Designing a minibinder against a PIN domain protein

The site on this PIN domain-containing protein from Actinomycetes posed a problem of mixed chemistry. Much of it was loop, where prolines and other nonpolar side chains lay among glutamines, charged residues and exposed backbone. A 65-residue minibinder had to cover the greasy surfaces without leaving polar groups stripped of both water and a partner. All structures and binding effects described here were computed predictions, not experimental measurements.

The target sequence: MTVNKPPILFIDTSILTNLLNVPGKNQDRAEVNEDFKLYRQQGAQFILPITAVIETGNHIAHLPDGKMRREIAEKFRAILQQVVDGKTPWLLHDFDWDKDFLKLFLAGASSGSSYVELAVQQVGAGDLCILTEKDIFARKDIPGEVEVWTLDHGLDART

The starting binder sequence: QDIFDYEQDIDALKNRLAYTKEKYFAKNGSKATDESFRAYVEEVRRYLFVGYSEEEIEEALREIQ

Co-folded model of the target and the binder:
Amino acid sequence: MTVNKPPILFIDTSILTNLLNVPGKNQDRAEVNEDFKLYRQQGAQFILPITAVIETGNHIAHLPDGKMRREIAEKFRAILQQVVDGKTPWLLHDFDWDKDFLKLFLAGASSGSSYVELAVQQVGAGDLCILTEKDIFARKDIPGEVEVWTLDHGLDART
Amino acid sequence: QDIFDYEQDIDALKNRLAYTKEKYFAKNGSKATDESFRAYVEEVRRYLFVGYSEEEIEEALREIQ
């Protein structure tokens, strides 16, 4: 029996800035919007990792045009409110920032390289945090492919 | 069209439920029943079926039979 395999997707910063149409960080928005629609139709669940939230918020706050800054901040507020309110397709990953998280991060999560080796390879700590959070979530043994949705070849190659 | 401003999609729910059912029955074999699957759905609800009402889940369950 063929059933579409709905993933659980950790959305990285590059995807989130495209979904929000952030100026200068939106060149792939047509592709990202179409894929988001298709994933949603499959029953995908989406997680906004804390580093993607922080980095996107910083990009928005650094927009030079105050009208655009307000518009995009309001879109982002609305998405985050949907996460708070438990609205489909958003899933809140309630994980702890603790010793176990940091130990997994320092080991490089499931990447096969330590944090130091990844940093030498110029892999950002934000990308490693996303991978660490994903690996923690994957331990729940629930049906679904747990993946990072990214445009970045570096992170995609390690997921 | 604003991709963040959409209604709940019953077809998406049905696909997620059908996939979850397929995996549950494959894992549990002959021990799996409709009753045990419904209990499992409640167990994983906070991860897989966030934002759907009990009525929507029941309707989707009937439609994937």

Each candidate was made from the working design, the best so far, and judged against it. The first, F4M, replaced a binder loop phenylalanine that lay against target Leu19, Leu20 and Ile79 and hydrogen-bonded through its backbone to Gln82. The predicted effect on binding was a reduction. Met4 held no steady contact, perhaps because a flexible chain settled less well on this nonpolar patch than a rigid ring.

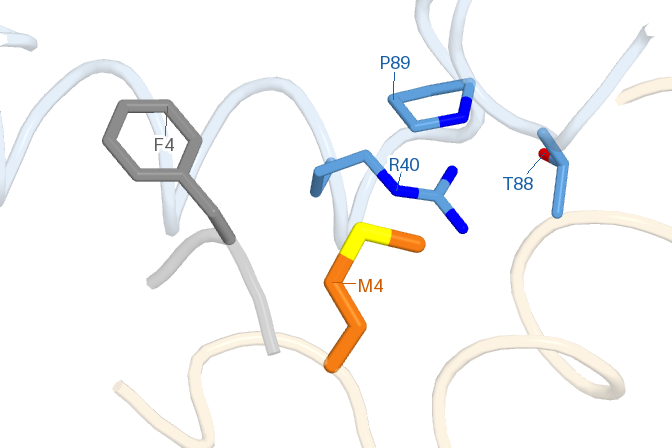
F4M near target Arg40, Thr88 and Pro89, with the old binder laid onto the new pose, the old side chain gray, the new one orange and target residues blue. Throughout, dashed lines are the polar contacts of just the one model drawn; the text goes by what most predictions agree on, which may be fewer bonds.

R16N shortened an arginine in the binder's first helix that hydrogen-bonded to the target backbone at Pro6, Pro7, Gly43 and Pro143. Predicted binding worsened. Of these partners Asn16 kept only Gly43, and binder Asn15 lost its bond to target Asn4. In this setting, the shorter side chain apparently did not make up for the arginine's reach.

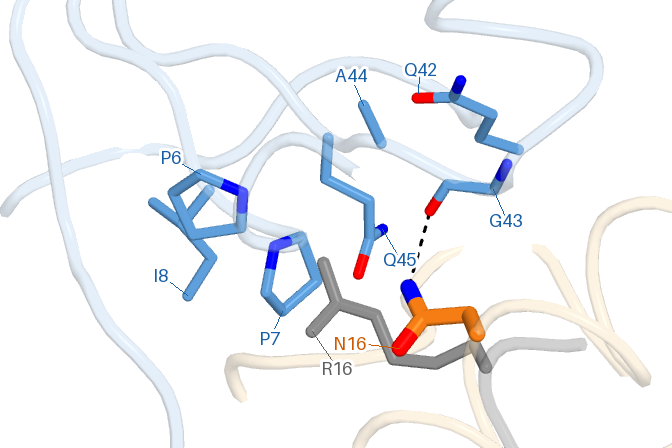
R16N beside target Pro6, Pro7, Gln42 and Gly43.

A12G/K23E/V50S changed binder residues that rested on target Gln41, Pro143 and Gly86, respectively. This variant was predicted to be a weaker binder than the working design. It could not be placed reliably on the target, so neither contacts nor an individual culprit could be identified.

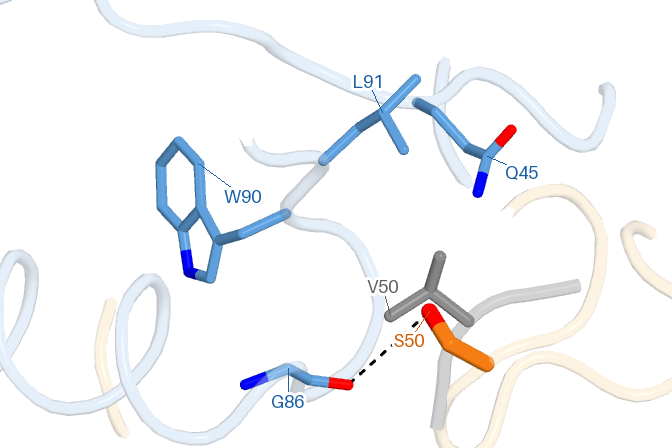
The V50S mutation near target Gln45, Gly86, Trp90 and Leu91.

N15S altered a first-helix asparagine that lay against target Asn4 and Gln42 and hydrogen-bonded to the backbone of both. For the binder carrying it, modelled association was strongly disfavored. No dependable bound arrangement emerged. Serine may have been too short to bridge the two target segments.

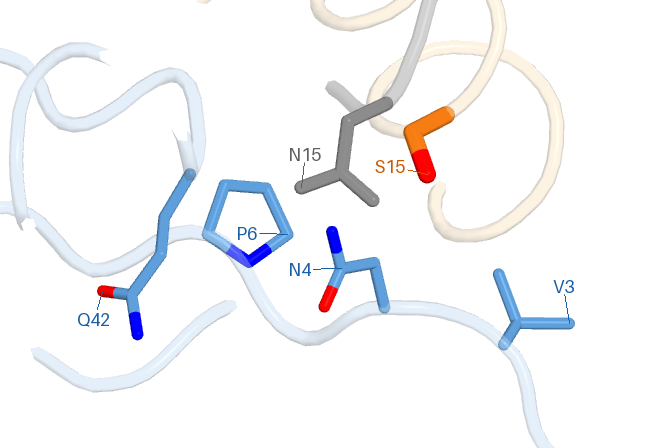
N15S near target Val3, Asn4, Pro6 and Gln42.

G51D added a side chain to a binder loop glycine whose backbone paired with that of target Gly86. The computed effect was roughly neutral. Asp51 leaned on target Pro89, and although neighboring loop contacts were lost, binder Ile3, Thr20 and Tyr40 gained others, which perhaps compensated. The starting sequence remained the working design.

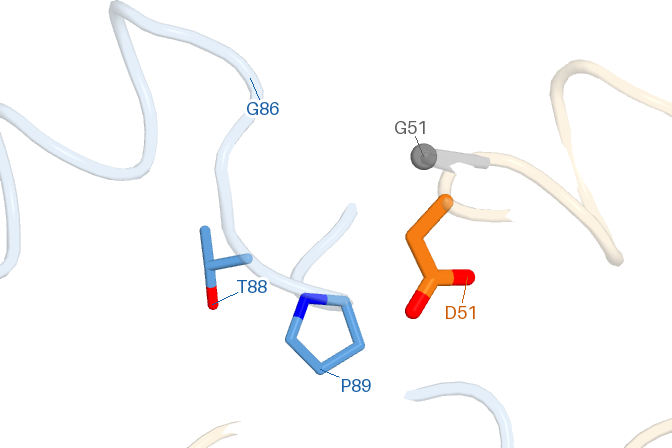
G51D beside target Gly86, Thr88 and Pro89.

V44I enlarged a valine in the binder's second helix that only grazed target Ile142. Predicted binding improved. Ile44 now sat against Ile142, while binder Thr20 reached target Pro143 and binder Leu48 reached target Ile8. The extra carbon probably filled a gap between nonpolar surfaces, outweighing a few contacts lost elsewhere. V44I entered the working design.

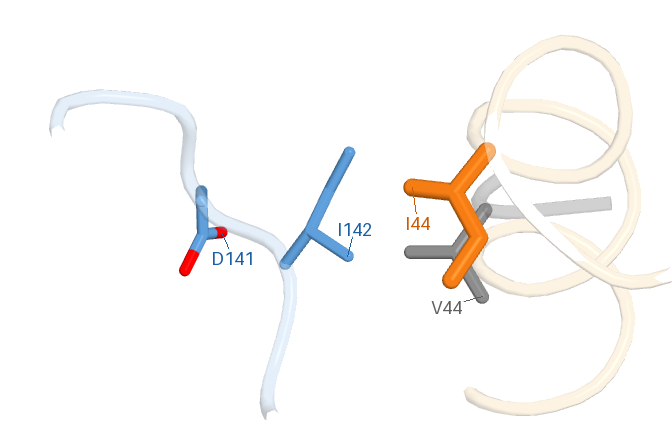
V44I beside target Asp141 and Ile142.

V50T exchanged a methyl for a hydroxyl in the binder loop after the second helix, where the valine only brushed target Gln45, Gly86 and the stretch from Thr88 to Leu91. The variant was predicted to be a stronger binder. Thr50 hydrogen-bonded to target Gln45 through both side chain and backbone and rested on Pro89, and the backbone of binder Phe49 also engaged Gln45. Threonine likely supplied a polar partner while preserving valine's shape. V50T was kept.

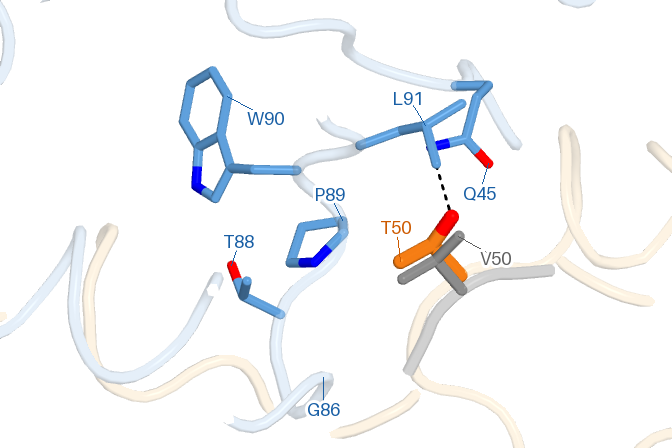
V50T among target Gln45, Thr88, Pro89 and Leu91.

R16N/T20V/R46K changed the binder's backbone-binding Arg16, the threonine lying on target Pro143, and an arginine that scarcely reached target Leu91. Modelled association was favored over the working design. Asn16 rested on target Pro6 and bonded to the backbone of Gln42 and Gly43, Val20 stayed on Pro143, and Lys46 remained peripheral. Binder Asn15 now paired backbone to backbone with target Asn4. Valine plausibly suited the proline ring better than threonine, but no mutation could be credited alone. Since R16N by itself had hurt earlier, its value seemed to depend on its surroundings. All three were carried forward.

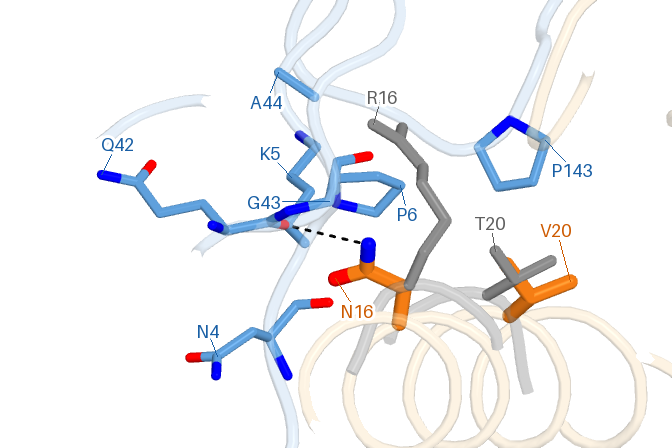
R16N and T20V near target Pro6, Gln42, Gly43 and Pro143.

N16R/V20T/T50A reversed two of those mutations, at binder residues touching target Pro6, Gln42, Gly43 and Pro143, and trimmed Thr50, which by then hydrogen-bonded to both target Gln45 and Thr88. The predicted effect was a large reduction in binding. Arg16 recovered its old backbone bonds and Thr20 still met Pro143, but Ala50 kept only a backbone bond to Gln45 while touching Pro89 and Leu91. Restoring the arginine's network was evidently not enough to offset the other changes.

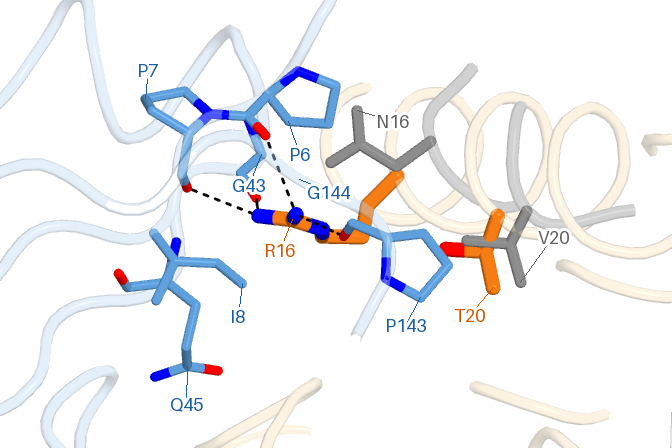
N16R and V20T near target Pro6, Pro7, Gly43 and Pro143.

T50A alone removed the binder hydroxyl that bonded to target Gln45 and the Thr88 backbone. Predicted binding worsened, though less than with the triple mutation. Ala50 retained its backbone bond to Gln45 and touched Leu91, but had no polar side chain to offer. The milder loss suggested that reverting positions 16 and 20 had carried a joint cost of its own.

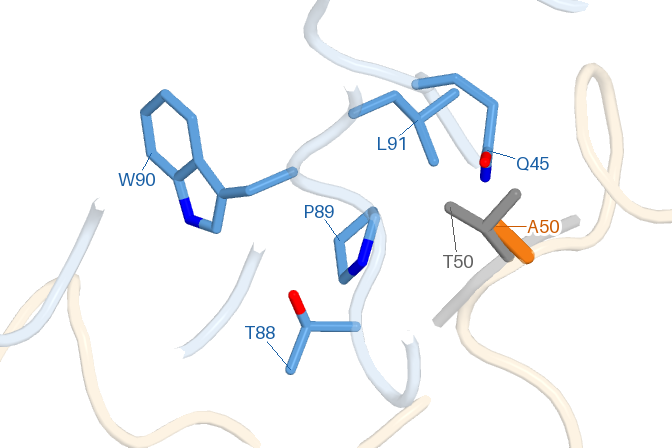
T50A beside target Gln45, Thr88 and Leu91.

L48R put a charge in place of a binder loop leucine nestled against target Pro6, Ile8 and Ile142. The variant was computed to be a much weaker binder. Arg48 still touched both isoleucines and bonded to the Pro143 backbone, but it left Pro6. That bond probably could not repay the cost of drawing a charged group out of water into a greasy cluster.

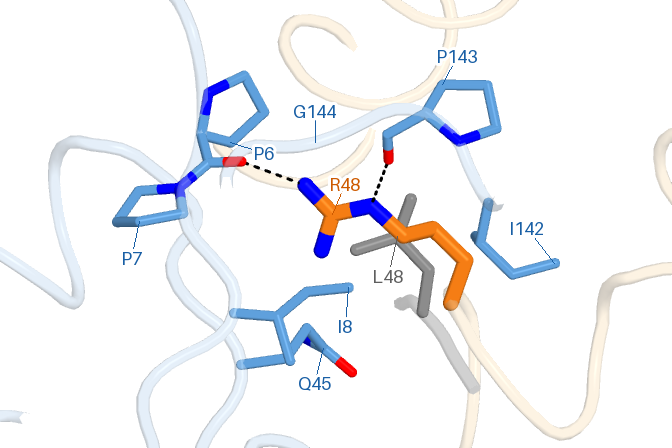
L48R among target Pro6, Ile8, Ile142 and Pro143.

E22Q neutralized a first-helix glutamate that made only glancing contact with target Val3. Predicted association was on par with the working design. Gln22 settled against Val3, but this position at the rim seemed to matter little, and the mutation was not kept.

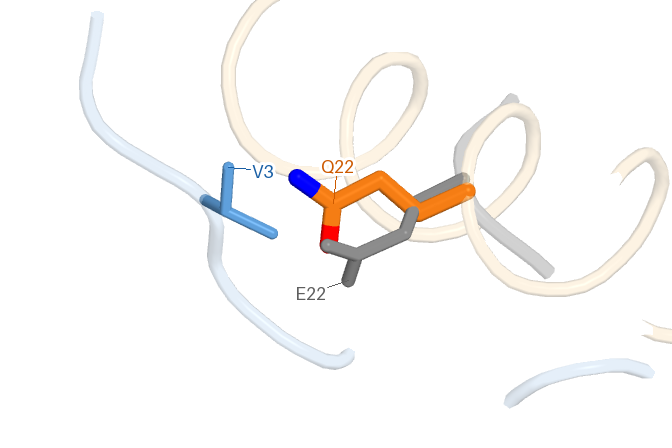
E22Q beside target Val3.

D9Y placed an aromatic ring where a binder loop aspartate had rested on target Gln41. The modelled effect was a large reduction in binding. Tyr9 lay on target Gly43 instead. Binder Ile3 lost target Leu19 and Ile79, and binder Phe4 moved from Ile79 to Arg40 and Gln41, suggesting that the bulky ring had pulled the binder's N-terminal segment off its nonpolar patch.

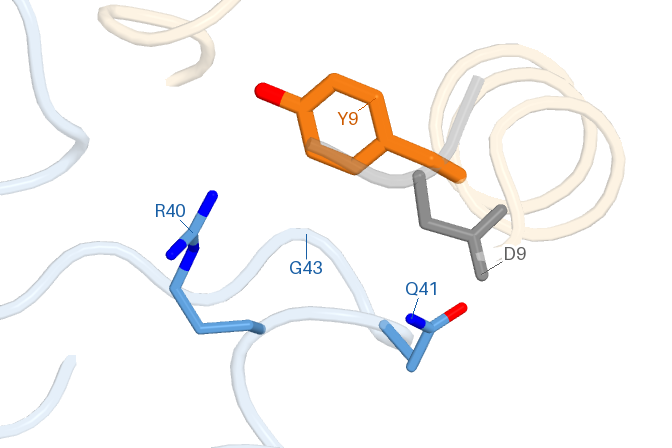
D9Y near target Arg40, Gln41 and Gly43.

Y47D replaced a second-helix tyrosine that spread across target Leu91, Phe137, Lys140 and Ile142. Predicted binding worsened. Asp47 formed a salt bridge with Lys140 and still touched Phe137 and Ile142, but lost Leu91. The ion pair was probably worth less than the ring's broad cover of nonpolar surface.

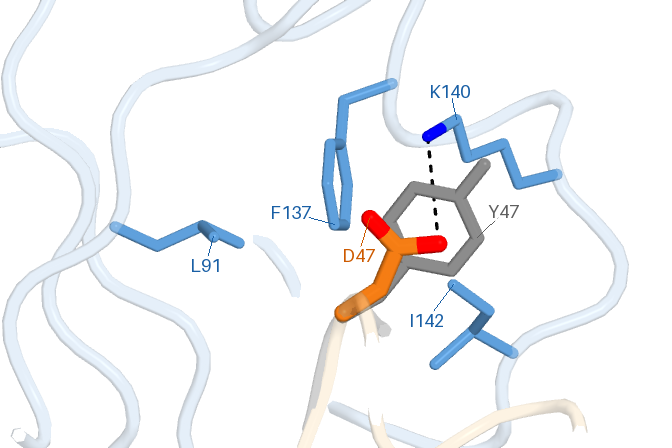
Y47D among target Leu91, Phe137, Lys140 and Ile142.

F4I returned to the binder's Phe4, which now lay on target Ala78, Ile79 and Gln82. The variant was predicted to be an equivalent binder. Ile4 rested on target Lys75 and Ala78 and made a backbone bond to Gln82. A ring therefore seemed dispensable, and branched isoleucine may have held its place better than methionine had, although the two were tested in different backgrounds. Phe4 stayed.

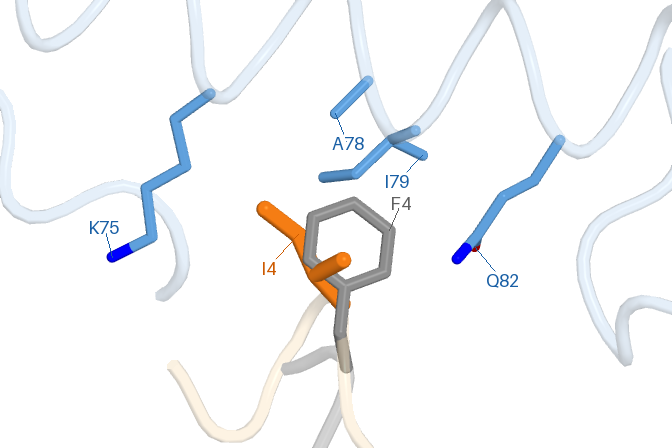
F4I beside target Lys75, Ala78, Ile79 and Gln82.

T50I substituted a larger, nonpolar side chain for the binder threonine bonded to target Gln45 and Thr88. Modelled association was disfavored relative to the working design. Ile50 kept backbone bonds to both and touched Gln45, Gly86 and Leu91, but the side-chain hydrogen bonds were gone. With valine, alanine and isoleucine all trailing threonine, the hydroxyl appeared to matter more than size.

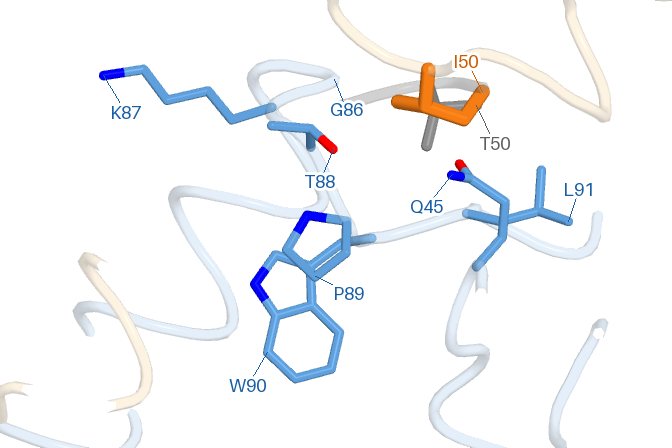
T50I among target Gln45, Gly86, Thr88 and Leu91.

Y6Q removed a binder loop ring that leaned on target Phe36 and Arg40, at a residue whose backbone also bonded to Arg40. The computed effect was about neutral. Gln6 kept only the backbone bond, implying that the ring had contributed little. The working design retained Tyr6.

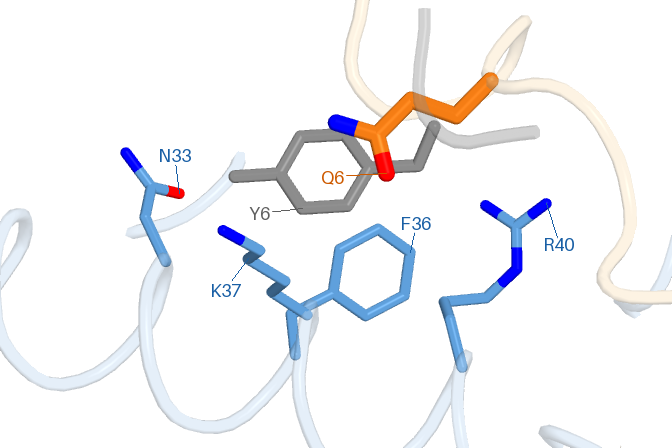
Y6Q near target Phe36 and Arg40.

A12G deleted a methyl group in the binder's first helix that rested on target Gln42. Predicted binding worsened. Gly12 only skimmed target Gln41, Gln42 and Gly43, and binder Asn15 lost its contact with target Thr2 and its backbone pairing with Asn4. Glycine likely both left a gap and loosened the helix.

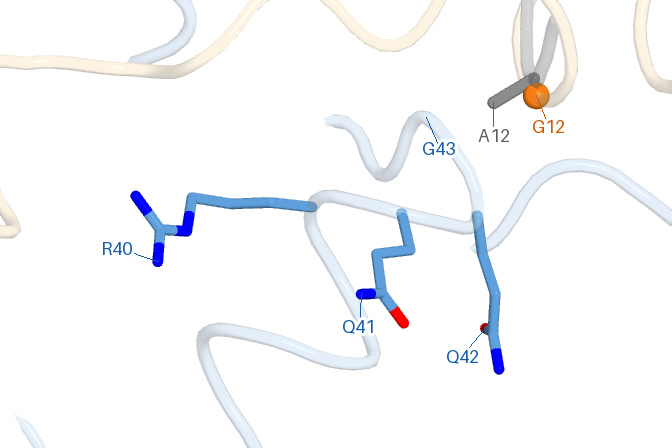
A12G beside target Gln41, Gln42 and Gly43.

The best design overall carried R16N/T20V/V44I/R46K/V50T. It was predicted to bind far better than the starting design, and its interface was modelled with confidence.

The final binder sequence: QDIFDYEQDIDALKNNLAYVKEKYFAKNGSKATDESFRAYVEEIRKYLFTGYSEEEIEEALREIQ

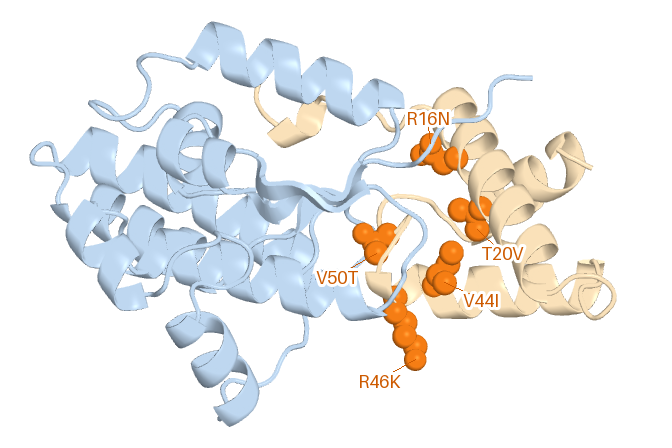
The final complex, with the target pale blue, the binder pale orange and the side chains that differ from the start as orange spheres.

The predictions favored a nonpolar core on the target's Pro6, Ile8, Phe137, Ile142 and Pro143, supplied by binder Leu48, the broad ring of Tyr47 and Ile44, with Tyr19, Val20 and Tyr40 also covering Pro143. At the binder's N-terminus, phenylalanine or isoleucine at position 4 suited the patch around target Ala78. Around these surfaces they favored compact polar residues: threonine at binder position 50 for target Gln45 and Thr88, and asparagine at 15 beside target Asn4, with Ala12 nearby on target Gln42. Asn16 was favored only as part of a combination that included Val20.

The predictions disfavored charge at binder positions 47 and 48, even when it bought a salt bridge or hydrogen bond. They also disfavored a bulky ring at 9, methionine at 4, glycine at 12, serine at 15 and loss of the hydroxyl at 50. Positions 6, 22 and 51 tolerated the substitutions tried, making them the likeliest places to vary the binder at little predicted cost.